Nanobody variants against a cystatin domain-containing protein from Cyprinoidei

Target, the cystatin domain-containing protein: MTEVAGVCGVVAWTKVKPVTLEVIKICIEVRPQIEKMKEDNWKIYIPVVYSQIVKGMNYVVKVLVDEHGDGVCVHAMIKLPCNGGELSVTGIQFHKKFDDPLIHF

Starting nanobody, numbered sequentially along its chain: AVQLQASGGGFVQPGGSLRLSCAASGFTGEVVFMGWFRQAPGKEREFVSAIILSLGSTYYADSVKGRFTISRDNSKNTVYLQMNSLRAEDTATYYCAAIGEDKSSPDRAGHYWGQGTQVTVSS

A model of the two together, with the target as the first chain:
Amino acid sequence: MTEVAGVCGVVAWTKVKPVTLEVIKICIEVRPQIEKMKEDNWKIYIPVVYSQIVKGMNYVVKVLVDEHGDGVCVHAMIKLPCNGGELSVTGIQFHKKFDDPLIHF
Amino acid sequence: AVQLQASGGGFVQPGGSLRLSCAASGFTGEVVFMGWFRQAPGKEREFVSAIILSLGSTYYADSVKGRFTISRDNSKNTVYLQMNSLRAEDTATYYCAAIGEDKSSPDRAGHYWGQGTQVTVSS
């Protein structure tokens, strides 16, 4: 395990939890970035579960979207830069199942 | 043990109505999400409707907007799907799904599927 001492360092991730209002707002804020990376707009966009680093603004989230088949979810990595600025999506896994485990990447 | 009990399916003519219910039990914490998916023979499972119980926010697939309404019982972890103006393409097995805290499955965040209930729309 590589540890970084500091405010923005990645230290430990919480267990996976159902979304809160705060996490839903974060997911809504980054929705345009996610849809741009997909090059499409979903009509269904429902954040459902998340994990975050302790004392940080790094998130991994599962979002239910309107896709065909069993792959109805996406998993997204979201980061707030250490020196401020906008939340950004640093990675996406498409076509995840509703009950696929949510693992940061 | 967590259980999702879905009921209310049946046979109905086009234009008719059915009301599905899903009761969640056995969660050791709050149930946050409940929703409905469906699967027709030979097709993949698809999203129908959901509610975020803590916020009351509701969601619908485009194919059912204006015809289906999801609601909850305020005193229980039970949700209902009122299905109006039913069409042949609504024929499917309807599955309830839920997310909530469950100490027996902490790594999975408490994702659960119920047993399906059959809806058949036919003249």

All structures and outcomes here were computed rather than measured, and real binding may differ.

1. S54I+A98F was evaluated and predicted to bind more strongly than the starting nanobody. In CDR2, S54 had made no lasting contact, whereas I54 lay against target T20 and L21, a plausible gain in hydrophobic burial. The binder's new F98, in CDR3, had no consistent target partner, but neither mutation could be credited alone. This mutant became the working design.

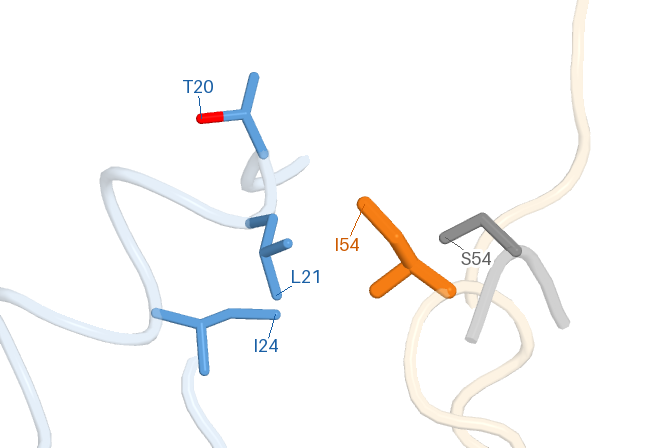
S54I beside target T20, L21 and I24, with the old side chain in gray, the new one in orange and target residues in blue. These views use one predicted model apiece and draw its polar contacts as dashes; the text counts only contacts that most of the models share.

2. Once I99S+G100W was introduced, the nanobody became a far weaker binder than the working design in the model. In CDR3, I99 had covered target P18, V48, V49 and F98, while G100 had grazed P18. The mutant could not be placed reliably, so its contacts were unknown. Serine probably gave up hydrophobic packing, and tryptophan may not have fitted in place of glycine.

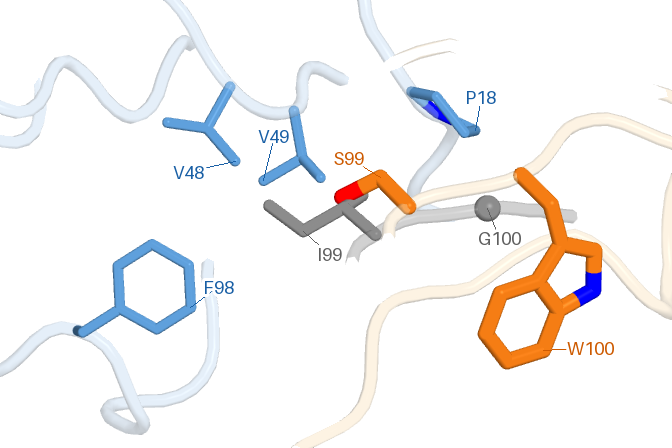
I99S+G100W with target P18, V48, V49 and F98.

3. I52L+H111A appeared to boost predicted binding. L52 in CDR2 met target I46, as isoleucine had. In CDR3, A111 kept target F98 and D99 but gave up histidine's contacts with V49 and K62 and its hydrogen bond to the target F98 backbone. These losses did not explain the improvement. Both mutations were carried into the working design.

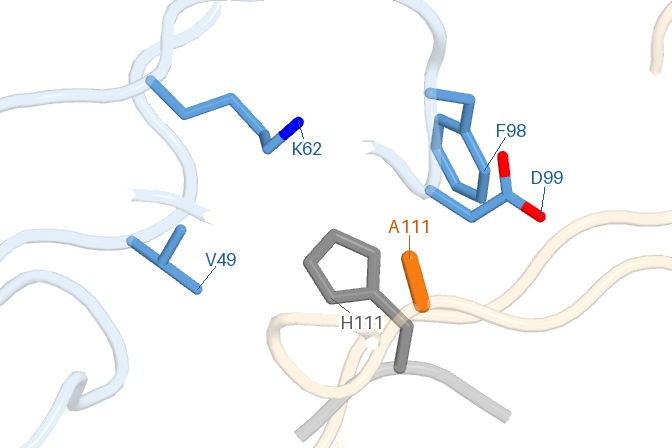
H111A with target V49, K62, F98 and D99.

4. Y59F+A111L rendered the nanobody less potent in predicted binding. Without the hydroxyl, F59 in CDR2 reached target I44 as well as I46, and L111 kept alanine's partners. Binder framework residue F37 traded target L64 for F98. The added hydrophobic contacts brought no net benefit, and the working design stood.

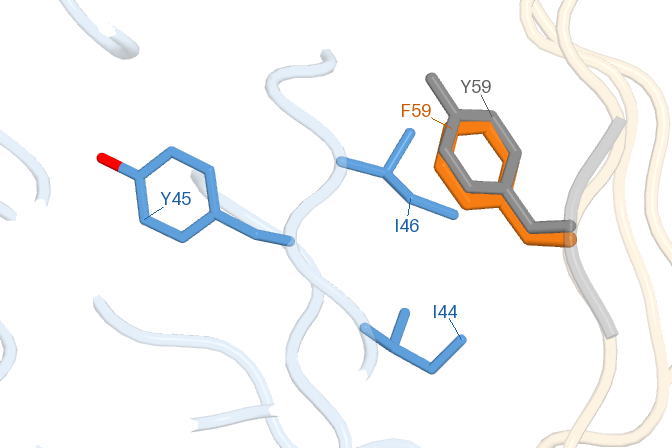
Y59F with target I44, Y45 and I46.

5. L52Y+A111R was predicted to bind more weakly than the working design. Y52 added target I24 and P47, including a hydrogen bond to the P47 backbone, and R111 bonded to the backbone of target F98 and D100. However, the arginine also brought its positive charge near target K62, and repulsion may have offset those bonds.

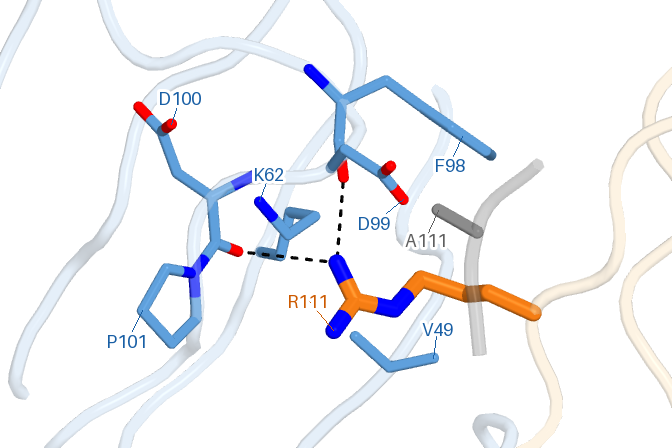
A111R with target V49, K62, F98, D99 and D100.

6. With L52R+L55F, the nanobody became a much weaker binder in the prediction. R52 left target I46 for I24 and a hydrogen bond to the P47 backbone, while position 55 in CDR2 switched from target I24 to L21. Placing a charge among these aliphatic side chains was probably costly.

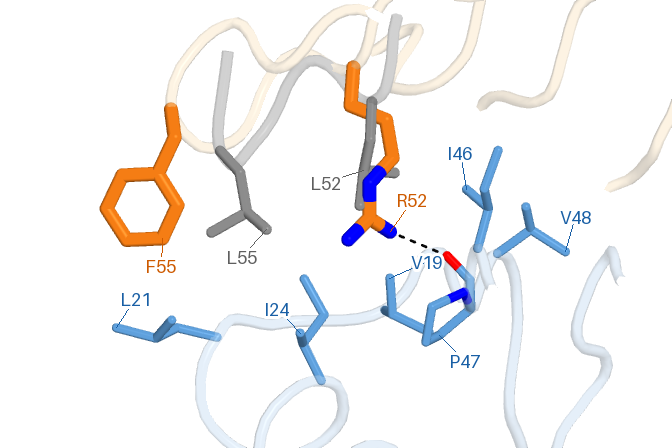
L52R+L55F with target L21, I24, I46 and P47.

7. F98A+D107G appeared to compromise modelled binding severely. Binder position 98 only brushed target F98 before and after, and position 107, also in CDR3, shifted from the edge of target P101 to the edge of K15, V16 and K17. Such faint contacts did not account for the loss, which may have reflected a change in loop shape.

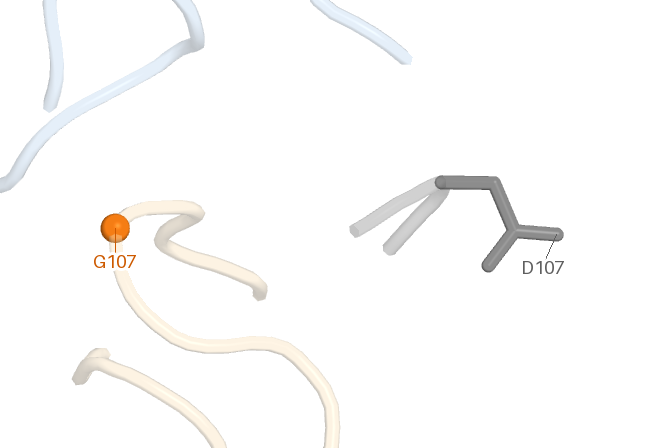
D107G, with the old binder laid onto the new pose and no target residue near enough to draw.

8. F98L+A111R left the nanobody with far lower predicted affinity. L98 found no stable partner, and R111 retained target F98 but not D99. Elsewhere, binder F37, L52 and A97 came away from target L64, I46 and F98, respectively, suggesting a disturbance that spread beyond CDR3.

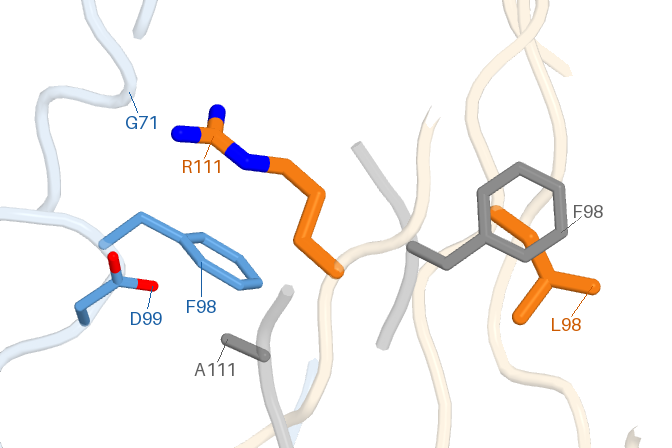
F98L+A111R with target G71, F98 and D99.

9. Y59F+A97Y was evaluated and computed to bind far more weakly than the working design. F59 stayed on target I46, and Y97 in CDR3 stayed on target F98. Binder I99 and A111 both lost that ring, however, so the bulky tyrosine may have displaced its neighbours.

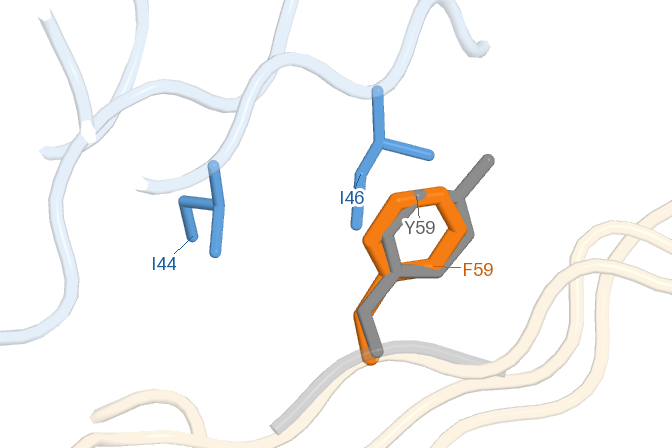
Y59F with target I44 and I46.

10. Once I54W+I99V was introduced, the nanobody was expected to be a weaker binder. W54 kept target L21 but exchanged packing against T20 for a hydrogen bond to the V19 backbone. V99 met target V48 and F98, as isoleucine had. Either a poorer fit of the large ring or less burial by the shorter valine could have been responsible.

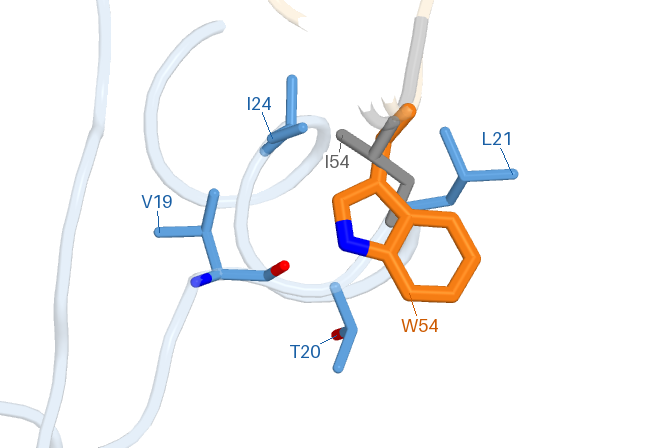
I54W with target V19, T20, L21 and I24.

11. I54A+Y59A appeared to cut predicted binding sharply. Where I54 had rested on target T20 and L21, A54 only skimmed V19, L21 and I24, and A59 scarcely reached target I46. Shortening both side chains probably uncovered much of the hydrophobic surface beneath CDR2.

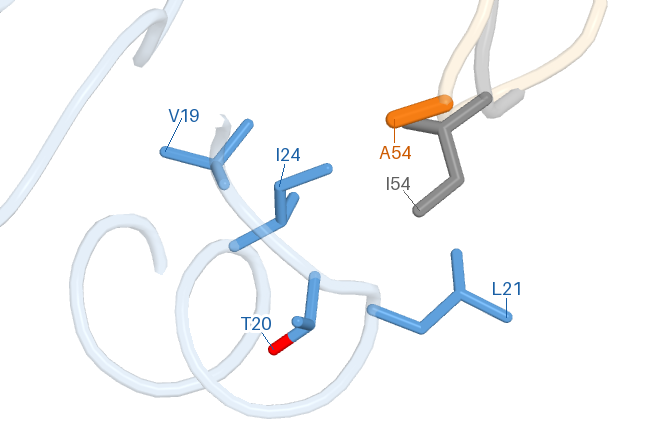
I54A with target V19, T20, L21 and I24.

12. L55K+Y59N rendered the binder far less potent in the model. K55 lay along target L21 as well as I24, and N59 still met target I46. Contact was therefore preserved, but charged and polar groups were probably poor partners for these nonpolar side chains, which cannot replace hydrogen bonds to water.

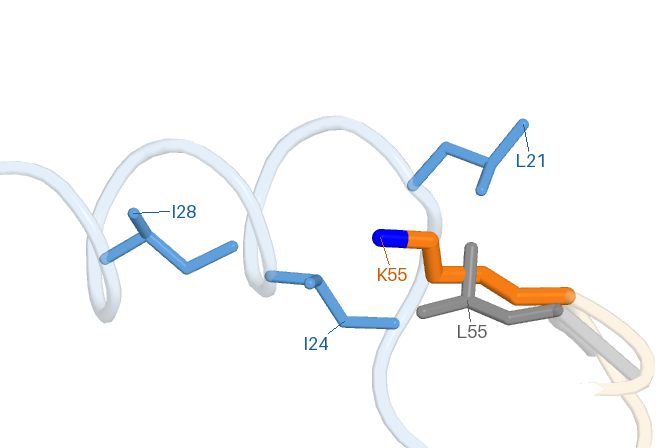
L55K with target L21, I24 and I28.

13. R108G+A109I was predicted to bind more strongly than the working design. In CDR3, G108 gave up a salt bridge to target D99, while I109 settled against target V16, K17, P18 and V49, replacing alanine's glancing contacts. Binder V32 and I54 also gained target V48 and V19, respectively. The added packing plausibly outweighed the lost ion pair, though glycine's flexibility may have helped. Both mutations joined the working design.

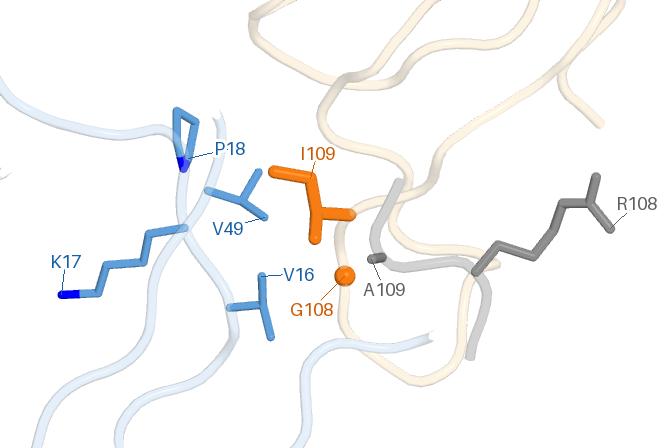
R108G+A109I with target V16, K17, P18 and V49, the old binder laid onto the new pose.

14. With D107G+A111R, the nanobody became a far weaker predicted binder. D107 had leaned on target V16, which glycine hardly reached. R111 lost alanine's contacts with target F98 and D99 and sat near target K62, so both lost packing and charge repulsion were likely contributors.

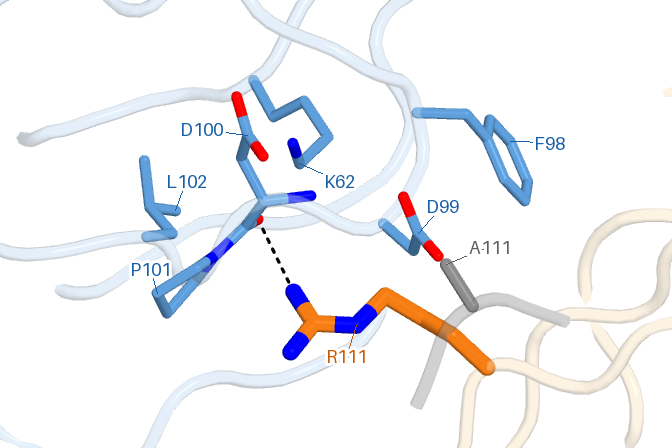
A111R with target K62, F98, D99 and D100.

15. L52F+I54M appeared to compromise computed binding heavily. F52 added target V19 and I24 to I46, but M54 lost isoleucine's hold on V19, T20 and L21. Binder F33 and F47 also parted from target I46. The larger ring may have gained its contacts at its neighbours' expense.

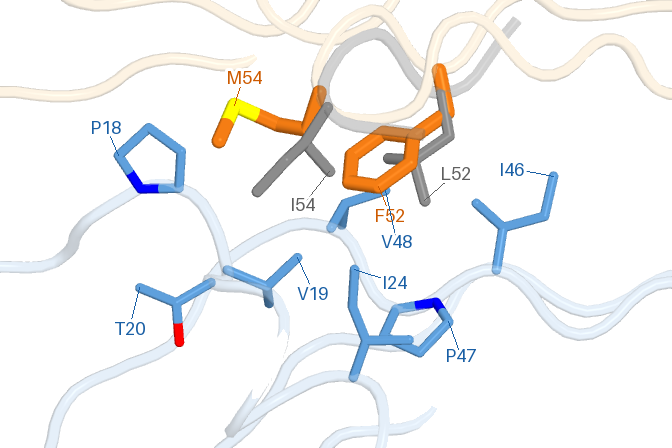
L52F+I54M with target V19, T20, I24 and I46.

16. F98I+I109M left predicted potency about the same. I98 remained at the fringe of target F98, and M109 covered target V16, K17, P18 and V49 just as isoleucine had. That patch seemed to accept either hydrophobic side chain. The working design kept its F98 and I109.

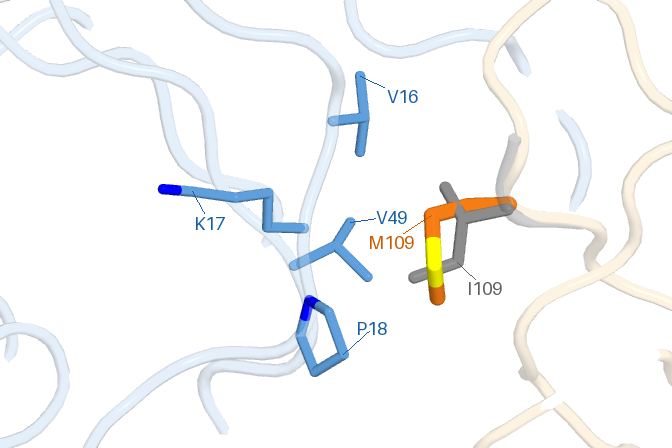
I109M with target V16, K17, P18 and V49.

17. L55N+A111V was evaluated and modelled as binding more weakly than the working design. Leucine's packing against target I24 dwindled to a light touch from the polar N55, and binder I54 lost target V19. V111 kept target F98 and D99, so the visible change lay mainly in CDR2, although a cost from valine was not excluded.

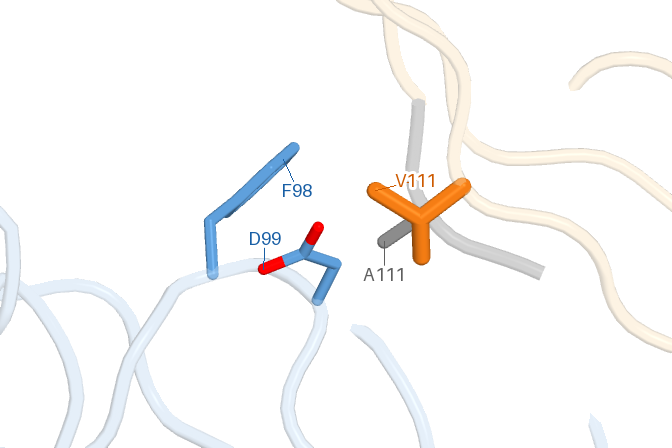
A111V with target F98 and D99.

18. Once I109A+A111H restored two starting residues, the nanobody became a weaker binder in the prediction. A109 kept target V16, K17 and P18 and formed a backbone hydrogen bond with V16, but no longer reached V49. H111 added target K62. The new contacts apparently did not repay the lost packing, which included binder V32 on target V48 and binder F47 on target I46.

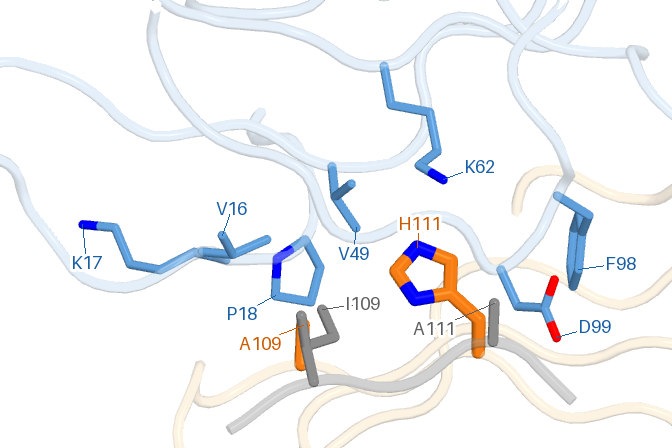
I109A+A111H with target V16, P18, V49, K62 and F98.

19. L52V+Y59L appeared to reduce predicted binding greatly. Both smaller side chains still met target I46, but binder I54 lost target V19 and T20, and binder V32 lost target V48. Hydrophobicity alone seemed insufficient, perhaps because side-chain shape here determined how CDR2 was seated.

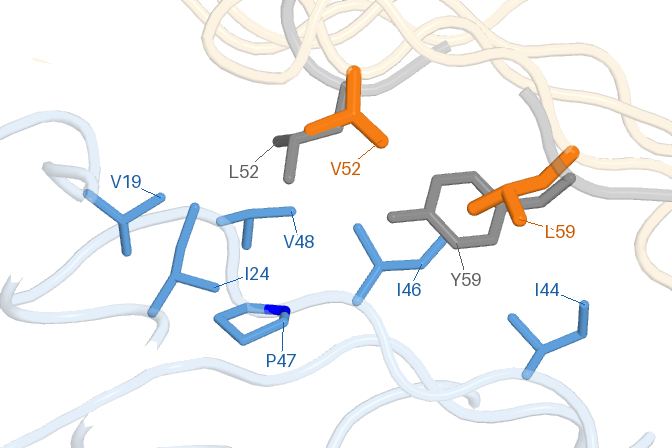
L52V+Y59L with target V19, I44, I46 and V48.

The best design overall was mutant 13, which carried I52L+S54I+A98F+R108G+A109I+H111A. It was predicted to bind far more strongly than the start, with a confidently modelled interface.

Its sequence: AVQLQASGGGFVQPGGSLRLSCAASGFTGEVVFMGWFRQAPGKEREFVSAILLILGSTYYADSVKGRFTISRDNSKNTVYLQMNSLRAEDTATYYCAFIGEDKSSPDGIGAYWGQGTQVTVSS

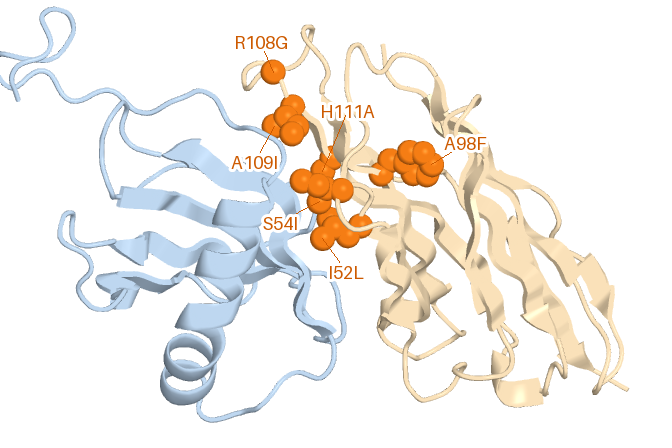
The whole final complex, with the target in pale blue, the binder in pale orange and side chains that differ from the start as orange spheres.

The predictions favored close hydrophobic coverage of this target. In CDR2, that meant leucine at 52 and tyrosine at 59 over target I46, with isoleucine at 54 and leucine at 55 against target V19, T20, L21 and I24. In CDR3, it meant isoleucine at 99 on target V48 and F98, isoleucine or methionine at 109 on target V16 to P18 and V49, and alanines at 97 and 111 beside target F98. The best-ranked variants also had aspartate at 107 and phenylalanine or isoleucine at binder 98. Binder V32, F33, F37, F47 and W113 completed the nonpolar face, while binder R45 and D62 formed salt bridges with target D70 and K43; none of these was varied.

Because mutations came in pairs, the preference at any single position remained an inference. The predictions disfavored charged or small polar residues on the hydrophobic face of CDR2, aromatic rings at 52, anything larger than alanine at 97 or 111 (especially arginine near target K62), glycine at 107, and smaller side chains at 54, 59 or 99. They generally favored keeping the neighbouring packing intact over adding a hydrogen bond or a bulkier group.